# Reading a nanobody interface with a DUF982 protein

The surface covered by this nanobody combines a strand edge, neighboring loops and a helix near the C-terminus. It belongs to a DUF982 domain-containing protein from Mesorhizobium. Nothing here is measured: every structure and outcome comes from computational prediction.

Target sequence: MDAEEFGSPIFVKRAPYIVQEIASLADAIDFLSDWPEDQRDLIHQTALQACYDAEDGHKPLSAAHHAFIDFARQVAILEDPISAMQWIAACKKRRA

Starting nanobody: QVQLVESGGGLVQAGGSLRLSCAASGRTSGIDITGWYRQAPGKQRELVAAINSGGNTWYGDFVKGRFTISRGNAKNTVYLQMNSLSVEDTAVYYCAALEPRYEGGKRLYNPDSDYWGQGTQVTVSS

Predicted starting complex, target first:
């Protein structure tokens, strides 16, 4: 089954002033599969399983979307879209 | 490579409406997110509204349903409809556009991702 697009993208912090857009099941699975093995706990497992279940058609896409957001919030990488856009604007002044 | 030109600002009475326009030109095909920021004298610049190519929208908390961001037919123009304006909305309004960068198929936004217009003044009189 092809990667399915989320209705609303999720933004996650990669580093100071770098934000990644997670827009699809494929993006989410790739991100979760790259997460450090020694940091994979129940919330990580739950999110990855929800993404696979949505890919297989056993859960709605919205369940995977919600589970990824819960994971991102738990590990403190979830970025509010408004906050992400504001820090990008602030960083432009530093490049003068 | 991308130029943004704002228009539609001006003087309006409290309770009134204005529609701001942001026209993008140049190499615009890589732009995904376009947004409006504002800055009043002595205050920090703050996000007003943003829209992406998929039609998702985001609004600052102070908007409280009064403003609507939309994209024009040509998709190189983004509008901000501002209703129920008050004196606190007086500011210079800036259009900004964000171009994602790709690293191994990942969509990233970083300090090199943005373009800015010169701003348009909105003044709300009581």
């Amino acid at each position: 089954m092809d990667a399915e697009e989320f209705g609303s993208p999720i933004f996650v912090k990669r580093a100071p002033y770098i934000v990644q857009e997670i827009a699809s099941l494929a993006d989410a699975i790739d991100f979760l599969s790259d997460w450090p093995e020694d940091q994979r706990d129940l919330i990580h497992q739950t999110a990855l399983q929800a993404c696979y279940d949505a890919e297989d058609g056993h859960k709605p896409l919205s369940a995977a979307h919600h589970a990824f957001i819960d994971f991102a919030r738990q590990v403190a990488i979830l970025e509010d879209p408004i906050s992400a856009m504001q820090w990008i604007a602030a960083c432009k002044k530093r490049r003068a | 490579q991308v130029q943004l030109v704002e228009s539609g600002g001006g003087l309006v009475q409290a309770g009134g409406s204005l529609r701001l326009s942001c026209a993008a030109s140049g190499r615009t095909s890589g732009i995904d997110i376009t947004g409006w920021y504002r800055q009043a004298p002595g205050k920090q610049r703050e996000l007003v509204a943003a829209i992406n190519s998929g039609g998702n929208t985001w609004y600052g908390d102070f908007v409280k349903g009064r403003f609507t961001i939309s994209r024009g037919n040509a998709k190189n123009t983004v509008y901000l409809q501002m209703n129920s304006l008050s004196v606190e909305d007086t500011a210079v309004y800036y259009c900004a556009a964000l171009e994602p960068r790709y690293e191994g198929g990942k969509r990233l936004y970083n300090p090199d991702s943005d373009y800015w217009g010169q701003g348009t003044q909105v003044t709300v009189s009581s």

Residues are numbered sequentially along each chain, without an antibody numbering scheme. Of the binder's variable loops, CDR1 and CDR2 meet a nonpolar patch around target F11 and M85, while CDR3 pairs with the strand at target V19 and E21. Framework residues lie against the helix. Each variant is compared with its parent, the best design so far.

## N to D at position 110

Changing N to D at position 110, in CDR3, is computed to be neutral, so the parent stays. Both side chains only graze target Y17, I18 and I88, which may leave the new charge little to act on.

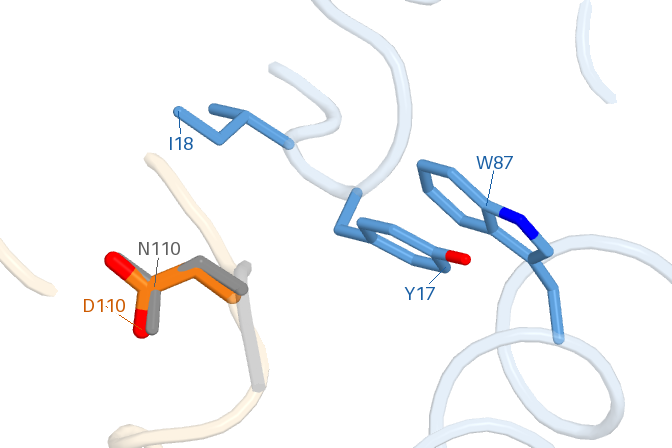
N110D near target Y17, I18 and W87, with the old side chain gray, the new one orange and target residues blue. These views use one predicted model apiece and draw its polar contacts as dashes; some don't hold up in repeat predictions, and the text doesn't count them.

## L to H at position 108

The CDR3 mutation L to H at position 108 is computed to be unfavorable and is dropped. Histidine rests on target I18 and Q20 as leucine does, though binder N56 loses target P9. The more polar ring may suit I18 less well.

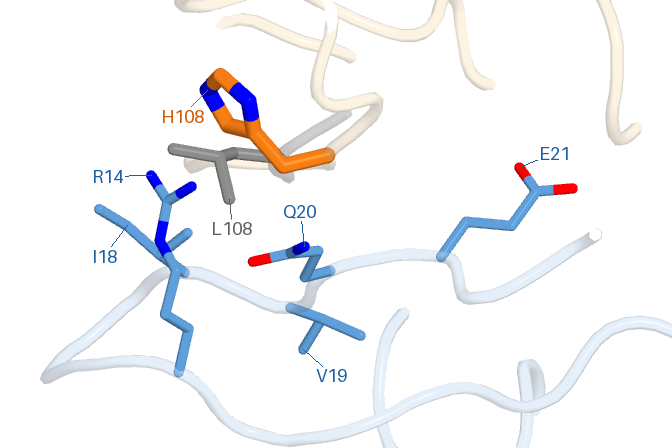
L108H beside target R14, I18 and Q20.

## P to Q at position 111

With P to Q at position 111, in CDR3, the computed effect is negligible, and proline stays. Proline lies against target Y17, C91 and R95; glutamine keeps R95 and adds a backbone hydrogen bond to target K92. That gain may offset the losses, which include binder D112's salt bridge to target R95.

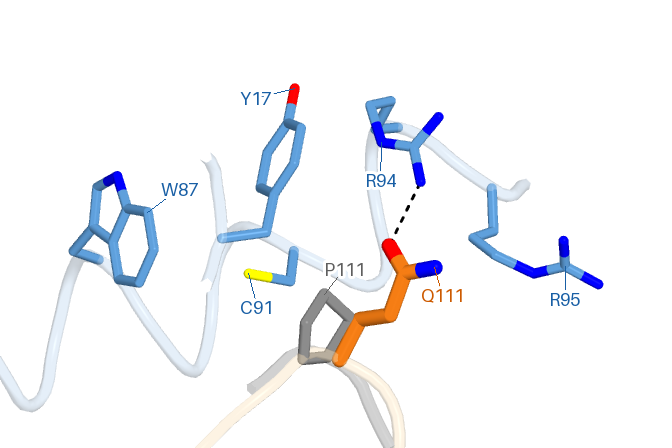
P111Q with target Y17, C91 and R95.

## L to W at position 98

Replacing L with W at position 98 is computed to be neutral and is not kept. This CDR3 side chain trades target I88 for M85, while binder L47 and A50 lose their contacts with M85. The larger ring seems merely to redistribute the packing.

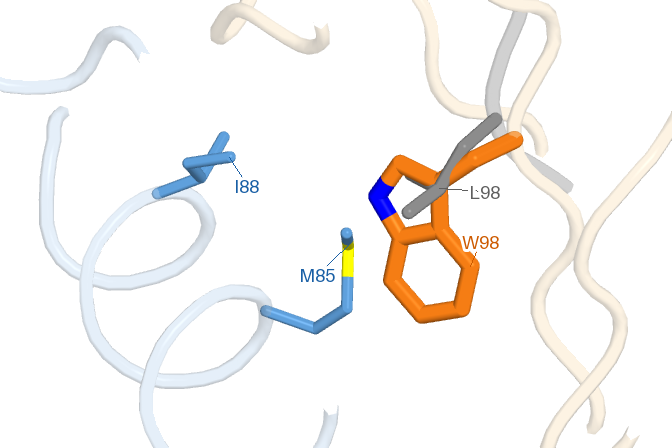
L98W next to target M85 and I88.

## I to G at position 33

In CDR1, I to G at position 33 is computed to be strongly unfavorable and is discarded. Isoleucine nestles against target F11 and M85, whereas the glycine variant cannot be placed reliably on the target. Removing the side chain probably leaves a hydrophobic gap and may loosen the loop.

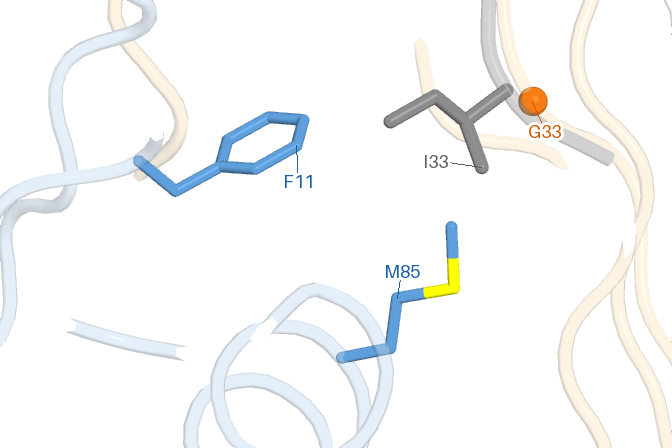
I33G with target F11 and M85.

## D to A at position 114

The mutation D to A at position 114, in CDR3, is computed to be favorable, and this variant becomes the parent. Aspartate leans on target K92, while alanine only brushes target R94. Binder Y109 gains packing with target V19, but binder W58 loses target F11 and binder D112 loses its bridge to target R95. These contacts do not readily explain the gain.

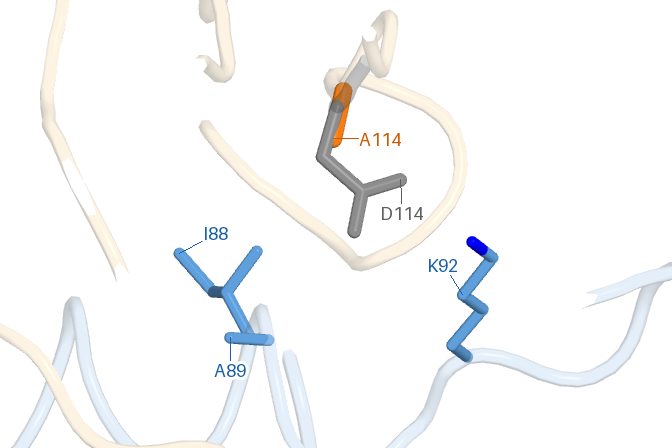
D114A near target I88, A89 and K92.

## G to R at position 54

Going from G to R at position 54, in CDR2, is computed to be favorable and is carried forward alongside A114. Glycine has no lasting partner. Arginine forms a salt bridge with target E5 and a hydrogen bond to the backbone of target F6, suggesting that its length and positive charge recruit an unused acidic loop.

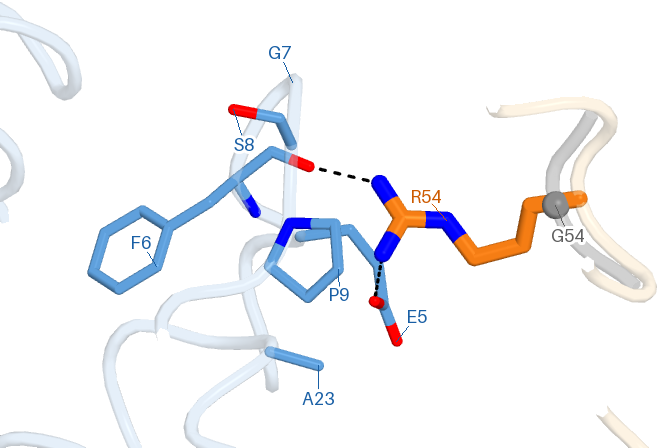
G54R beside target E5, F6 and G7.

## D to Q at position 112

The variant with D to Q at position 112 is computed to be unfavorable, leaving the parent unchanged. In the current parent, this CDR3 aspartate forms a salt bridge with target K93. Uncharged glutamine finds no stable contact, so the lost ion pair is a likely cause.

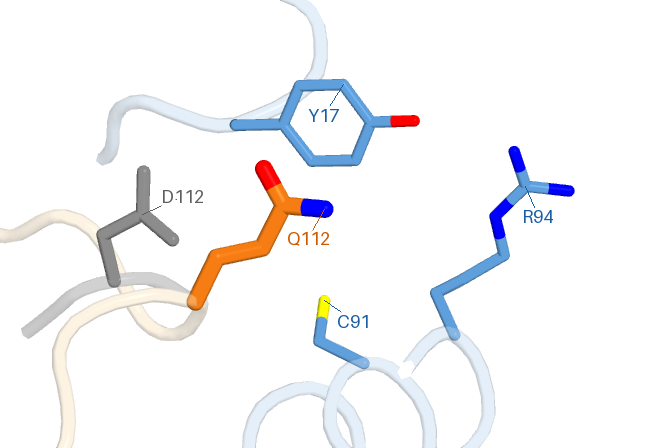
D112Q near target Y17, C91 and R94, with the parent overlaid on the new pose.

## Y to E at position 109

For Y to E at position 109, in CDR3, the computed effect is strongly unfavorable, and tyrosine stays. Its ring covers target F11 and V19 while its backbone hydrogen-bonds to that of V19. With glutamate, no dependable binding arrangement emerges, plausibly because a charge replaces a ring on a nonpolar surface.

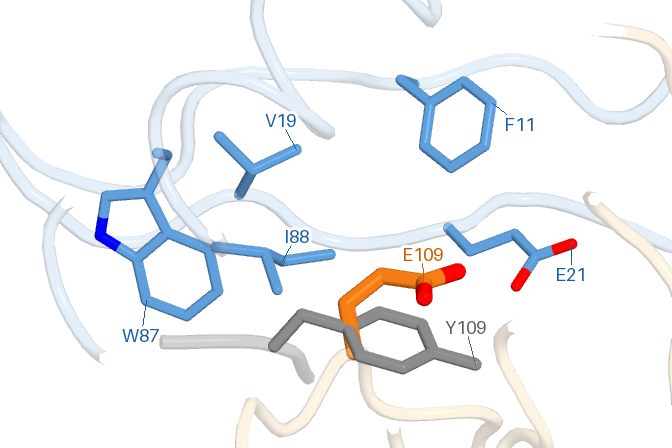
Y109E among target F11, V19, E21 and I88.

## W to F at position 58

Substituting F for W at position 58, in CDR2, is computed to be highly unfavorable and is not retained. Tryptophan spans target P9, P81 and M85. Phenylalanine contacts target P81, I82 and M85 but misses P9, so the larger ring may be needed to link the target's loop and helix.

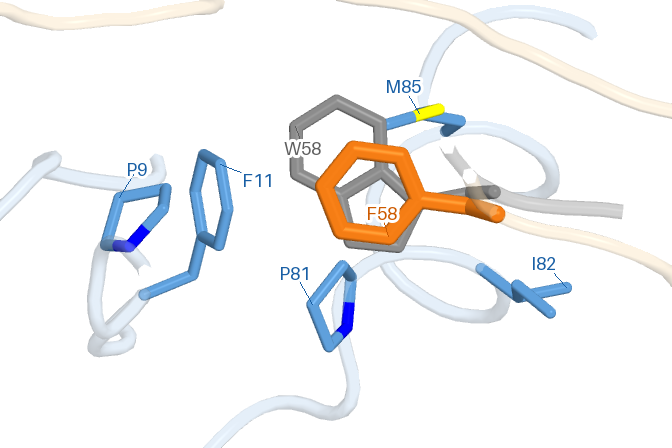
W58F with target P9, P81, I82 and M85.

## D to V at position 112

A change of D to V at position 112 is computed to be unfavorable, so aspartate remains. Valine gives up the bridge to target K93 without finding another partner, again pointing to charge. Binder K106 also loses a salt bridge with target D30 and sits near the similarly charged target R14.

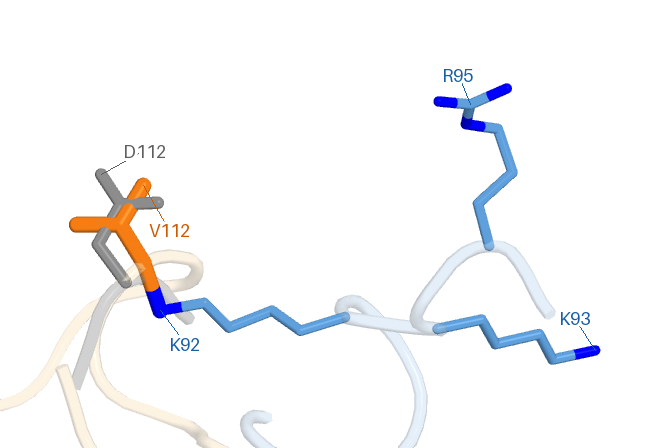
D112V near target K92, K93 and R95.

## N to Y at position 56

In CDR2, N to Y at position 56 is computed to make little difference, and the parent stands. Asparagine hydrogen-bonds to the backbone of target G7 and touches S8; tyrosine instead lies across target G7, S8 and P9. Broader packing may compensate for the missing bond and for binder I33 losing target M85.

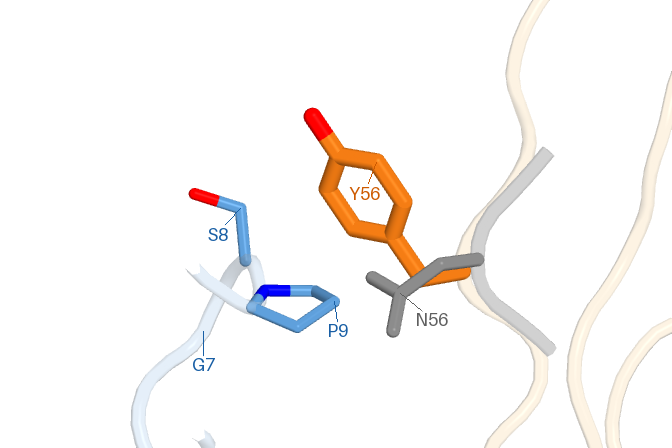
N56Y along target G7, S8 and P9.

## D to T at position 112

Mutating D to T at position 112 is computed to be unfavorable, and the variant is set aside. Threonine settles against target Y17 and C91, but this apparently cannot replace the bridge to target K93. Glutamine, valine and threonine differ in shape and polarity, yet all lack the negative charge.

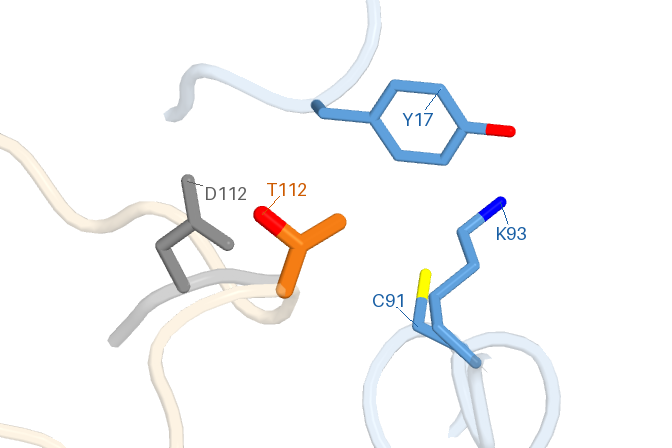
D112T with target Y17, C91 and K93, with the parent superimposed on the new pose.

## N to R at position 110

The computed result of N to R at position 110 is unfavorable, so asparagine stays. Where asparagine skims target Y17, I18 and I88, arginine packs against I18. The contacts leave the penalty unexplained, and show that added contact need not help.

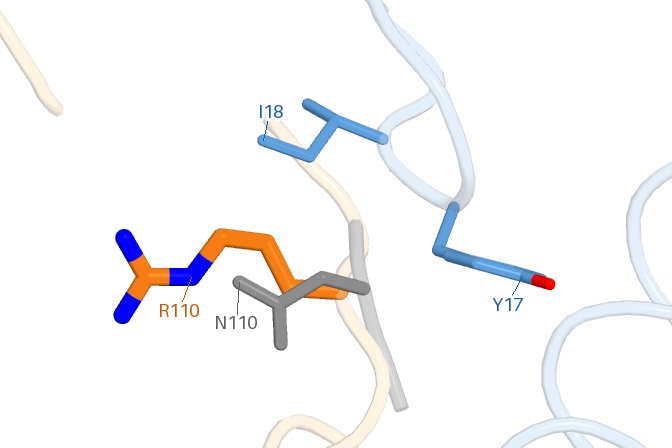
N110R beside target Y17 and I18.

## Y to N at position 109

Changing Y to N at position 109 is computed to be strongly unfavorable and is rejected. The backbone hydrogen bond to target V19 survives, but side-chain packing on target F11 and V19 disappears, and new packing elsewhere does not rescue the variant. Together with the glutamate result, this suggests that the ring itself matters.

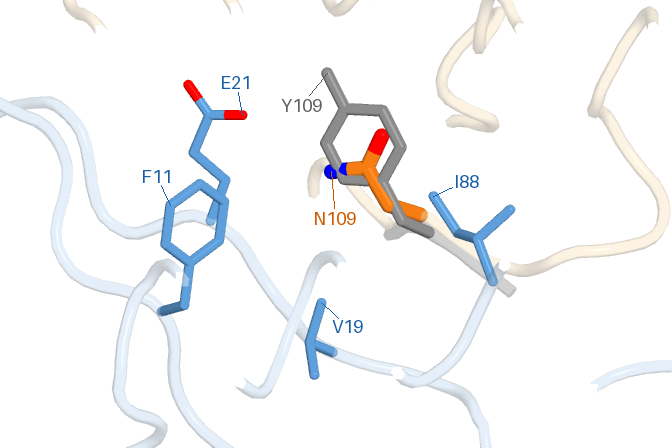
Y109N with target F11, V19, E21 and I88.

## L to R at position 108

The mutation L to R at position 108 is computed to be unfavorable, and leucine is retained. Arginine keeps the contacts with target I18 and Q20, adds V19 and hydrogen-bonds to Q20, but brings its charge close to target R14. Repulsion may contribute, although the histidine result suggests a broader preference for a nonpolar side chain.

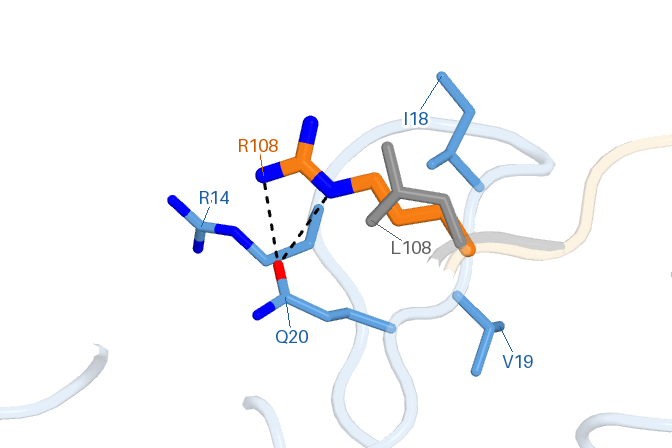
L108R near target R14, I18, V19 and Q20.

## P to L at position 111

Going from P to L at position 111 is computed to be favorable and is kept. In the parent, proline touches target Y17 and C91. Leucine reaches target Y17, V19, A84 and I88 and forms a backbone-to-backbone hydrogen bond with Y17, although binder L108 loses target I18. Unlike proline, leucine has a backbone NH, but so does glutamine, which is neutral in an earlier parent. Hydrophobic packing between strand and helix therefore probably contributes.

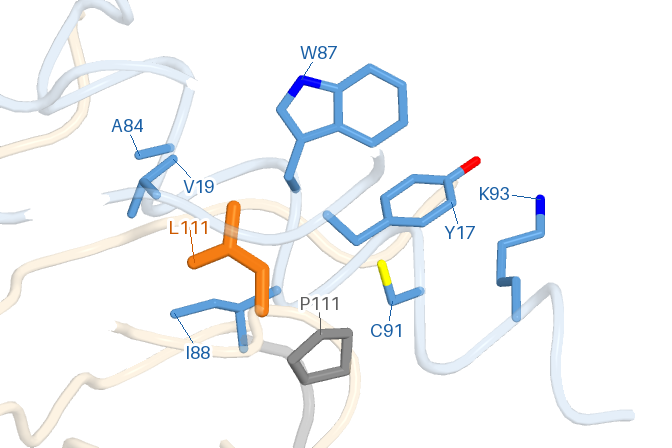
P111L among target Y17, V19, A84 and I88.

## The design combining G54R, P111L and D114A

The best design overall carries G to R at position 54, P to L at position 111 and D to A at position 114. It is computed to be far more favorable than the start, and its interface is predicted with confidence.

Final nanobody: QVQLVESGGGLVQAGGSLRLSCAASGRTSGIDITGWYRQAPGKQRELVAAINSRGNTWYGDFVKGRFTISRGNAKNTVYLQMNSLSVEDTAVYYCAALEPRYEGGKRLYNLDSAYWGQGTQVTVSS

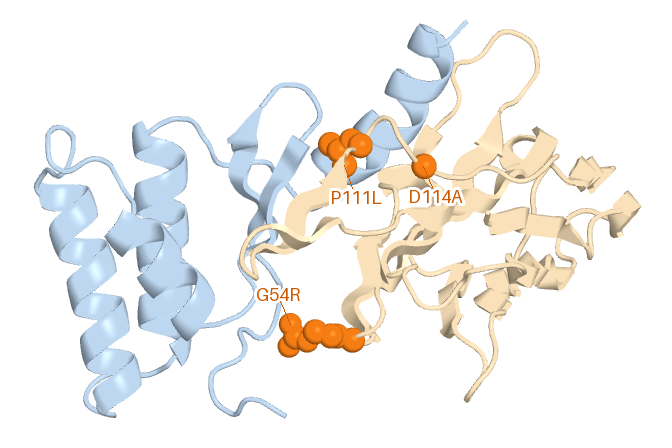
The whole final complex, with the target pale blue, the binder pale orange and side chains that differ from the start as orange spheres.

## What this target wants from a binder

The predictions favor a hydrophobic center, with binder I33 on target M85, the large ring of binder W58 spanning target P9 and the helix, and binder Y109 over target F11 and V19. Framework Y37, L47 and W116 also cover the helix, though no variant tests them.

Around that center, they favor leucine at binder positions 108 and 111, arginine at 54 facing target E5, and alanine over aspartate at 114. Aspartate is preferred at 112, but the charge explanation is tentative, since in the final design it rests on target C91 without the salt bridge. Binder positions 56, 98 and 110 tolerate tyrosine, tryptophan and aspartate, respectively, without gain.

The predictions argue against shrinking the side chains at binder positions 33 and 58, replacing the ring at 109 with a small polar or charged group, and placing histidine at 108 or arginine at either 108 or 110.